# Fitting a minibinder to an alcohol dehydrogenase-like helical domain

This site poses a mixed chemical problem: a binder must cover aliphatic and aromatic side chains on several helices while accommodating the charged groups beside them. The target is an Fe-containing alcohol dehydrogenase-like C-terminal domain-containing protein from Rotaria. All structures and outcomes here are computed, not measured.

Target sequence: MTFLDVEARQRALIGAWLGLWSDELITPMGPSHSIGYQLGSHFGIPHGICSCLTLAGTVAIQAKYLPDTEVKQLGSLLPFVTKITPHEDIGGPREQALKVSEAIAKLIADLDLTSTLHDFQVPMSSFEGIIERALPDGKTDLRYKDFVTLLENIY

Starting 92-residue minibinder: GPYDVELLPLKSGRPLPVVKDDSPADPIDVILGLAAMVNLFVGMSPDPEKRKKFLREQISDLEEAERRVKNPKVKRGIREAKEFLEEMLRNI

Backbone model:
């Protein structure tokens, strides 16, 4: 498994390090983090597990809604996850970003990190509240229904 | 864990964590690193000149780290991350 070797570990540390120093750029918190905060604070789910639960789904929603520049940057992560370089044969930037979502889900499964909200006793009745608090515009956010469906799909 | 890494001081003042031994990655840390990359690349400035500046600064840090790290597997991990950022920079 090349994703668990020393090279991969060093690449992961660099990924986290890049995120740390981005404070000099105005970088808004992404939806995986804001949903993860709700799950952690209300249900005690460890931060890393929250990412395993929500990252692939949030990337898929981001691929649908992000402006063209940001979605191209998101899709450019594909070689980092899969060693597959983006090119015309795999589709345009939004399709490439969707492939990043799929690659993340496969990676999480290959690492035996797949779990469900049911596993952590997160009741379906809480889903709308979680998303309303996680999104800046709450229930009026254009993405609201897609994010509630995300939670239903990982239950 | 955090005791598996050293902080390599860099001229930029931004110390880089480097792996101390040949221990395999904690699978959670791989996902956390990826989550950080997603957040960073989605949230970077829409101004292409600011994106280029940020990438050049990070590439410069990784070049210094690559020269100073002796463990060939760690060095290769740094080089691969640097090459990824260089490709991103070429595509801006």
């Amino acid at each position: 498994m090349t994703f668990l070797d020393v090279e991969a570990r060093q690449r992961a540390l660099i990924g986290a390090w890049l995120g740390l120093w981005s404070d000099e750029l105005i970088t808004p918190m992404g939806p995986s983090h804001s949903i993860g905060y709700q799950l952690g604070s209300h249900f005690g789910i460890p931060h890393g597990i929250c990412s395993c639960l929500t990252l692939a789904g949030t990337v898929a929603i981001q691929a649908k809604y992000l402006p063209d520049t940001e979605v191209k940057q998101l899709g450019s992560l594909l070689p980092f996850v899969t060693k597959i370089t983006p090119h015309e044969d795999i589709g345009g930037p939004r399709e490439q970003a969707l492939k990043v979502s799929e690659a993340i889900a496969k990676l999480i499964a290959d690492l035996d990190l797949t779990s469900t909200l049911h596993d952590f006793q997160v009741p379906m009745s809480s889903f709308e509240g979680i998303i309303e608090r996680a999104l800046p515009d709450g229930k009026t956010d254009l993405r609201y229904k897609d994010f509630v469906t995300l939670l239903e799909n990982i239950y | 864990g955090p005791y598996d890494v050293e902080l390599l001081p860099l001229k930029s003042g931004r110390p880089l964590p480097v792996v101390k031994d040949d221990s395999p990655a904690d699978p959670i840390d791989v996902i956390l690193g990826l989550a950080a990359m997603v957040n960073l690349f989605v949230g970077m400035s829409p101004d292409p000149e600011k994106r280029k500046k940020f990438l050049r600064e990070q590439i410069s840090d990784l070049e210094e780290a690559e020269r100073r790290v002796k463990n060939p597997k760690v060095k290769r991990g740094i080089r691969e991350a640097k090459e990824f950022l260089e490709e991103m920079l070429r595509n801006i």

Each trial mutates the template, the best binder so far. Mutations carry forward only when a variant becomes the template.

## Strand 2 and the helical face

Trial 1 makes R14→K, V18→S, A25→L and E80→H. Binder R14 lies against target W21, V18 grazes target Q10 and L13, A25 meets target L4 and R9, and E80 pairs with target R11. The variant is predicted to stick worse than the template. The binder shifts, losing the salt bridge and backbone hydrogen bonds to target W17 and Q10, which probably help align strand 2.

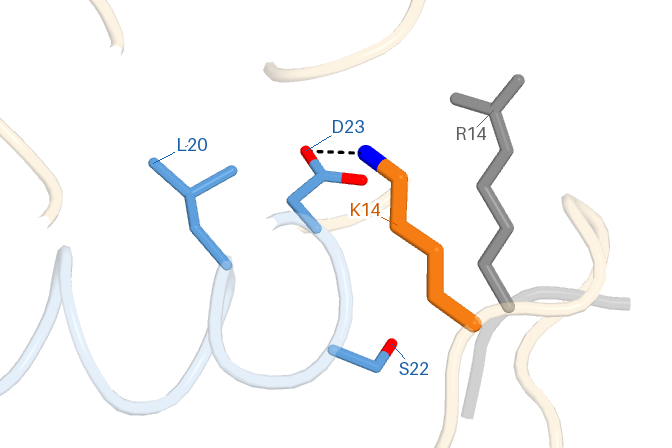
R14→K near target L20, S22 and D23, with the old binder overlaid on the new pose (old side chain gray, new orange, target blue). The close-ups each come from a single predicted structure, whose polar contacts are dashed; some don't hold up in repeat predictions, and the text doesn't count them.

Trial 2 makes A36→S, which lightly touches target G15 and A16, and Q58→A, which rests on target L18. I read the prediction as a gain, and this becomes the template. Both new side chains make only light contact, but binder F54 gains target L18 and W21. Trimming the glutamine may let helix 2 settle closer.

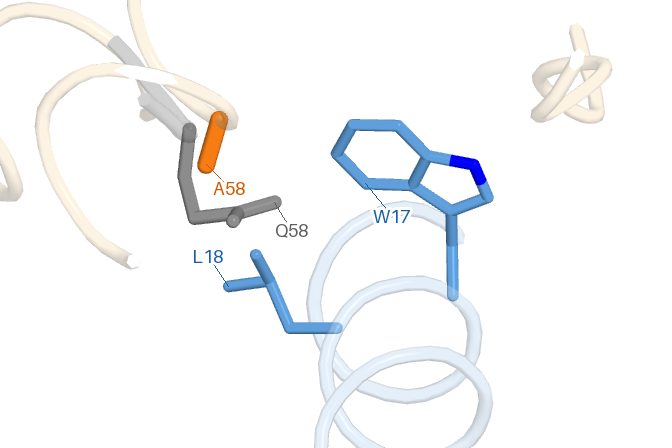
Q58→A beside target W17 and L18.

## Helix 1 and the adjoining strand

Trial 3 makes I31→W and M37→L. Binder I31 nestles among target S51, C52, L107, I108 and L111, while M37 spans target G15, L18, L77 and F80. With these mutations, modelled binding is far looser. The tryptophan finds a hydrogen bond to the target G48 backbone, but the leucine keeps only target F80, and other helix 1 contacts disappear. Crowding at one position or lost reach at the other could be responsible.

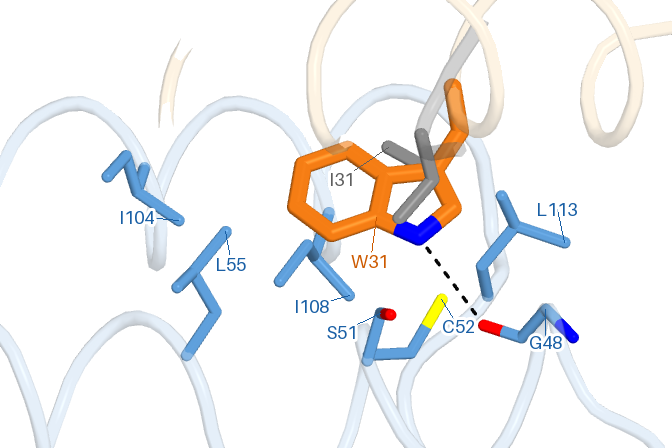
I31→W among target G48, C52, L55 and I108.

Trial 4 makes V18→D, near target Q10 and L13, and L34→W, where leucine contacts target F80 and V81. This binder is predicted to stick far worse, and it cannot be placed reliably on the target. The indole may be too large, but there are no contacts to confirm that or exclude the aspartate.

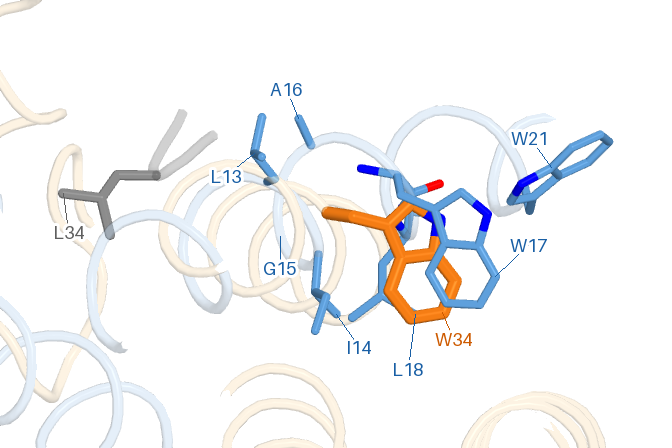
L34→W, overlaid on the earlier pose, with target L13 through L18 and W21.

Trial 5 makes G33→L and S36→Q, both at small residues skimming target G15 and A16. I take the computed result as a loss. Both larger side chains reach target A16, while binder I31 loses target L111 and M37 loses target L18. The added bulk may prop helix 1 away from its seat.

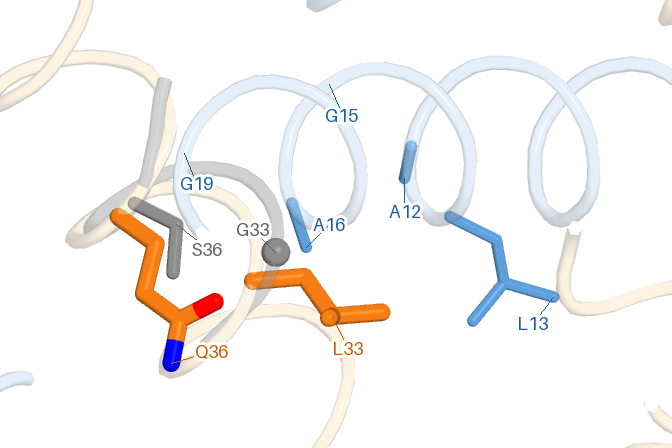
G33→L and S36→Q facing target A12, L13, G15, A16 and G19.

Trial 6 makes V19→I, against target R9 and Q10, and L34→G, against target F80 and V81. With these in place, predicted binding is far weaker. Isoleucine adds target V6 and L13, but glycine hardly reaches target F80. Removing the leucine probably leaves a cavity and loosens the helix.

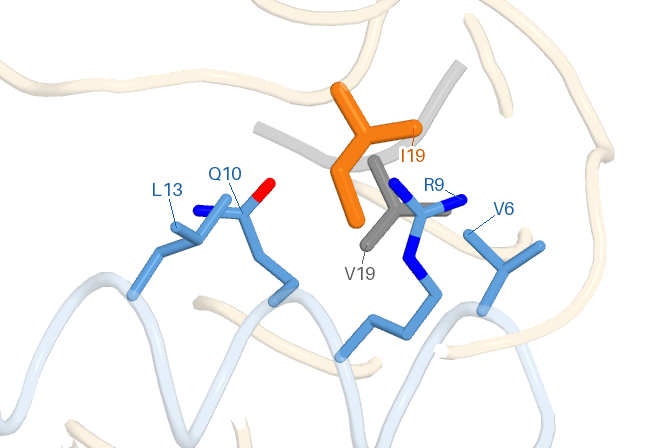
V19→I beside target V6, R9, Q10 and L13.

## The polar rim and its neighbours

Trial 7 makes P15→A and D29→E. The proline's backbone hydrogen-bonds to target W17, and the aspartate has no consistent partner. The variant is predicted to stick better and becomes the template. Alanine preserves the backbone bond, while glutamate touches target L13 and forms a salt bridge with target R9. Its extra methylene plausibly brings the charge within reach, although neither mutation is tested alone.

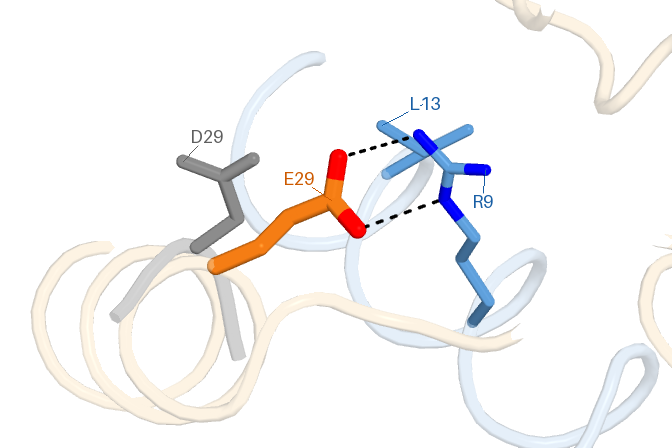
D29→E beside target R9 and L13.

Trial 8 makes D22→L, on target V6, and N39→D, where asparagine touches target H33 and hydrogen-bonds to the target G30 backbone. To me the prediction is a non-event, and the template stays. The new aspartate adds a hydrogen bond to target H33, but binder A25 loses target L4, so the changes may cancel.

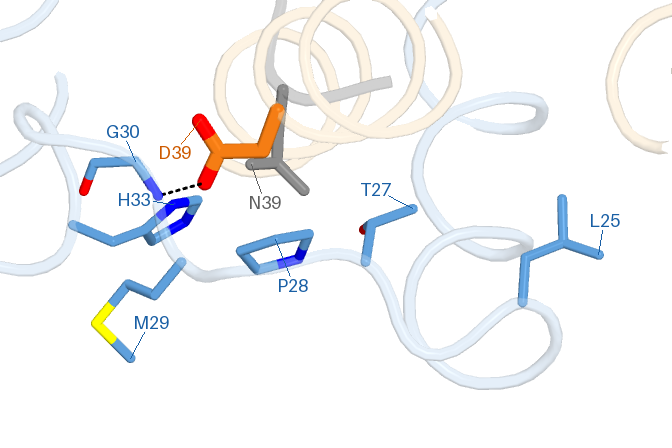
N39→D near target T27, G30 and H33.

Trial 9 makes N39→V, F41→Y, P46→I and L62→D. Binder N39 meets target G30 and H33, F41 meets target Q73 and L77, P46 has no regular partner, and L62 covers target I14 and W17. Modelled binding becomes far looser. Tyrosine adds target S76 and isoleucine finds target T27, but valine lacks the hydrogen bond and aspartate only grazes the leucine's partners. A charge on that nonpolar patch is one likely cost.

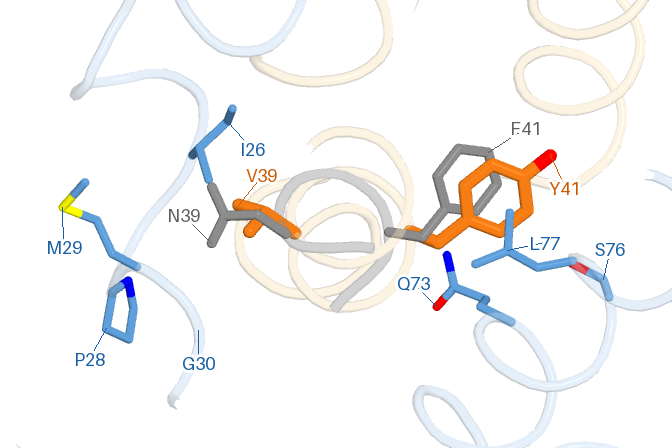
F41→Y and N39→V with target I26, G30, Q73, S76 and L77.

Trial 10 makes S23→V, A35→S, N39→D and A81→V. In that order, the old residues meet target R9 through the backbone, target L55, target G30 and H33, and target I14. This binder is predicted to hold better and becomes the template. Binder V81 spreads across target R11, I14 and F80, and binder K53 pairs with target E24. The first two positions keep their contacts, while binder D39 makes only light ones. Fuller packing by V81 is a plausible cause, but it is not isolated.

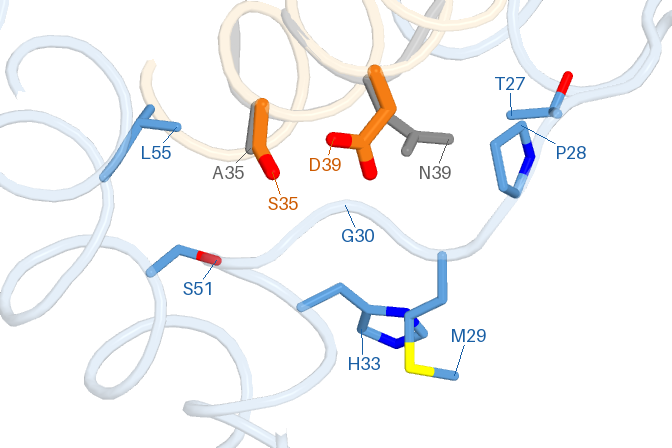
N39→D and A35→S near target G30, H33, S51 and L55.

## Loops and flanking helices

Trial 11 makes D21→E and P46→T, at loop positions without lasting target contacts. I see no real change in predicted binding, and the template stays. Threonine reaches target T69 and E70, glutamate remains unengaged, and the salt bridge to target E24 goes. These peripheral contacts may be worth little, or offset each other.

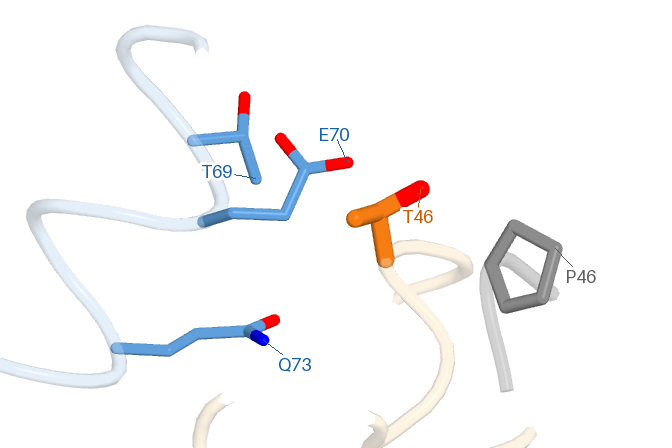
P46→T beside target T69, E70 and Q73.

Trial 12 makes R14→E, G33→S, D61→F and F84→V. Binder R14 covers target W17 and W21, G33 skims target A12, D61 meets target W17, and F84 spans target S76, L77, P79 and F80. With these mutations, expected binding is far weaker. The new phenylalanine reaches both tryptophans and serine meets target A12, but glutamate makes scant contact and valine gives up target S76 and L77. Those losses probably outweigh the additions.

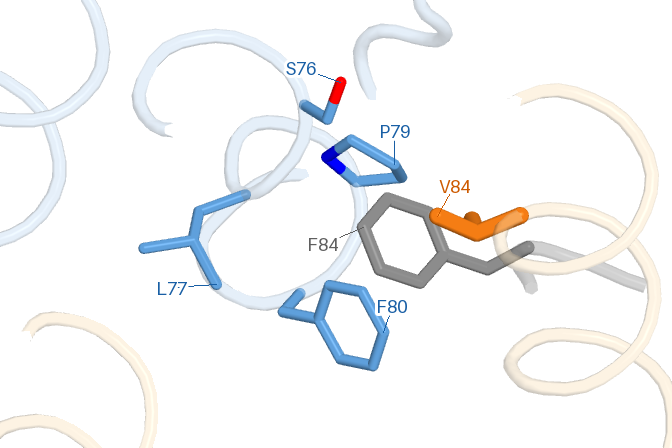
F84→V beside target S76, L77, P79 and F80.

Trial 13 makes A15→V, D39→L, E80→R and V81→A. Binder A15 bonds to target W17, D39 lies near target G30, E80 pairs with target R11 and K83, and V81 covers target R11, I14 and F80. The variant is predicted to stick far worse. The first two positions change little, but both salt bridges vanish and alanine retains only target I14. Charge repulsion and thinner packing are likely contributors.

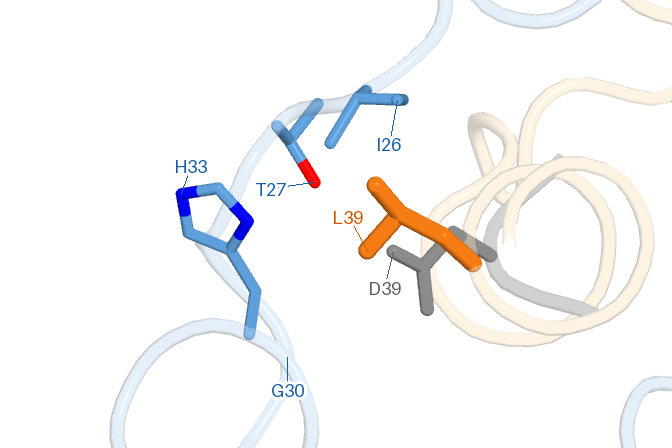
D39→L near target I26, T27, G30 and H33.

Trial 14 makes L16→V, E57→K, L62→W and G77→N. The first three old residues contact target W17, W21 and I14 respectively, and the glycine lies close to target Q10 and R11. I read the prediction as a large loss. Lysine pairs with target E24, but the pose moves, valine loses target W17 and tryptophan lands on target G19. Bulk at binder position 62 or 77 may force the displacement.

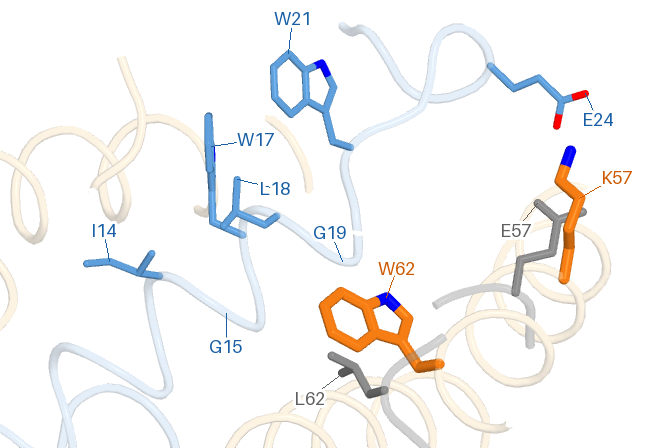
L62→W and E57→K with target I14, G19, W21 and E24.

## Helix 1 and its bordering loops

Trial 15 makes P24→Y, P27→L, I28→T and S35→W. Binder P24 grazes target L4 and R9, P27 meets target L4, L111 and L113, I28 meets target G48 and L113, and S35 rests on target L55. Modelled binding is far looser. Tryptophan makes extensive contacts, including a hydrogen bond to target S32, yet leucine abandons target L111 and L113 and binder A25 loses target L4. The new contacts seem to come at the expense of the loop's fit.

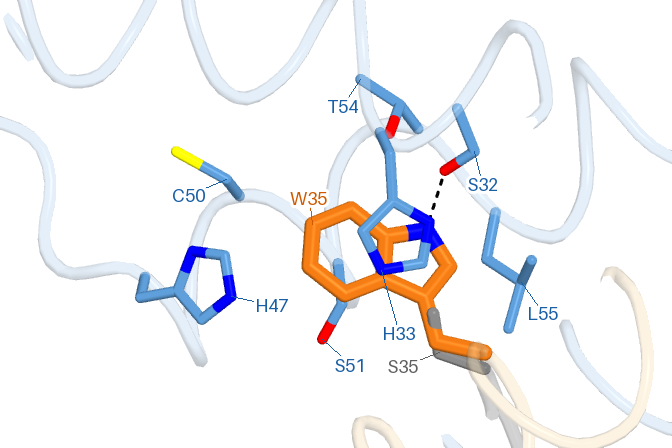
S35→W among target S32, H33, H47, S51 and L55.

Trial 16 makes V23→S, A25→S, I28→A and L40→Y. Binder V23 and A25 bond through their backbones to target R9 and L4 respectively, I28 touches target G48 and L113, and L40 touches target L18 and L25. This binder is predicted to stick worse. The replacements let go of target L4, L113 and L25, and binder E29 loses its salt bridge. Several small losses probably add up.

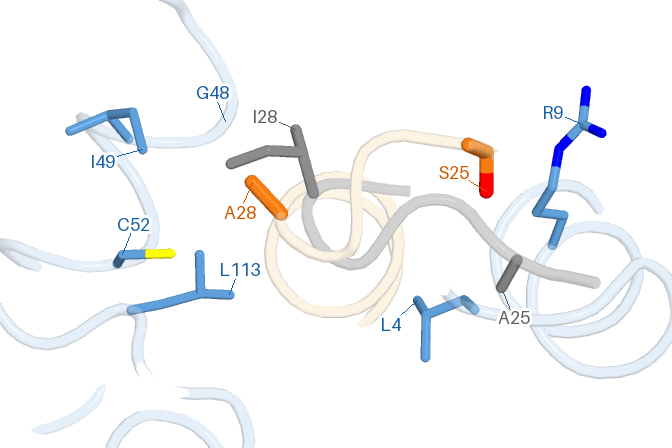
I28→A and A25→S with target L4, R9, G48 and L113.

Trial 17 makes L32→E, loosely beside target H47, G48 and S51, and P46→T, where proline has no steady partner. I judge predicted binding essentially unchanged, and the template stays. Glutamate rests on target G48, and threonine again meets target T69 and E70. Binder position 32 may be exposed enough to tolerate a charge.

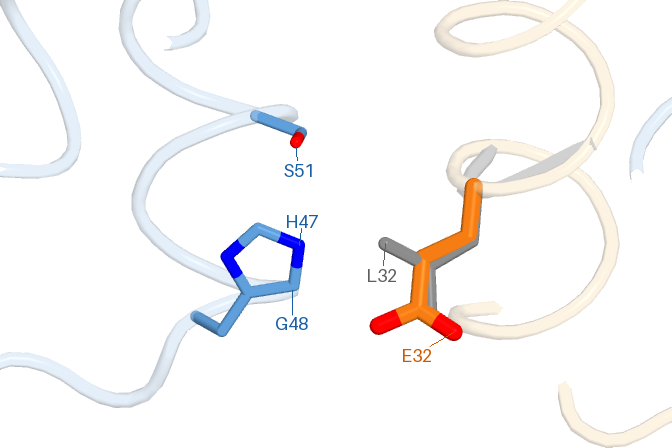
L32→E beside target H47, G48 and S51.

## The whole interface

The best design comes from trial 10 and carries P15→A, S23→V, D29→E, A35→S, A36→S, N39→D, Q58→A and A81→V. It is predicted to bind far better than the start, with a confidently modelled interface.

Final sequence: GPYDVELLPLKSGRALPVVKDDVPADPIEVILGLSSMVDLFVGMSPDPEKRKKFLREAISDLEEAERRVKNPKVKRGIREVKEFLEEMLRNI

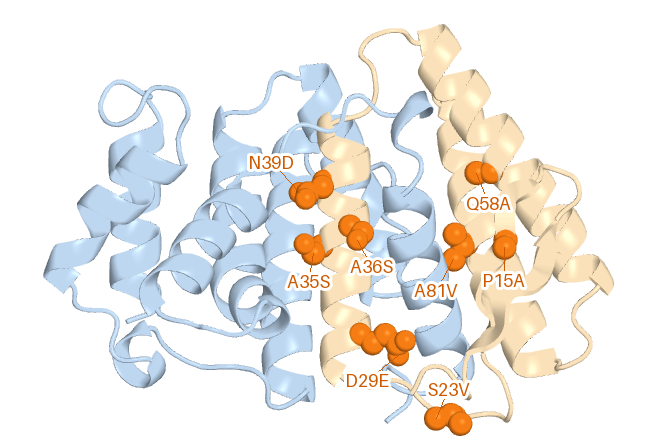
The final complex, with the target pale blue, the binder pale orange and side chains that differ from the start as orange spheres.

The predictions favor a nonpolar face on helix 1, with binder I31, L34, M37 and V38 covering target L55, L77, F80 and L107 through L111. Binder L16, F54, L62, V81 and F84 extend that cover. Favored designs keep binder positions 33, 35, 36, 58 and 77 small.

At the rim, they favor glutamates at binder positions 29 and 80, facing target R9, R11 and K83, and intact backbone hydrogen bonds to target L4, Q10 and W17. Binder positions 21, 32 and 46 appear tolerant. Because the mutations come in groups, individual preferences remain inferences, but the predictions disfavor variants with tryptophan at binder position 31, 34, 35 or 62, smaller side chains at 34 or 84, aspartate at 62, or arginine at 80.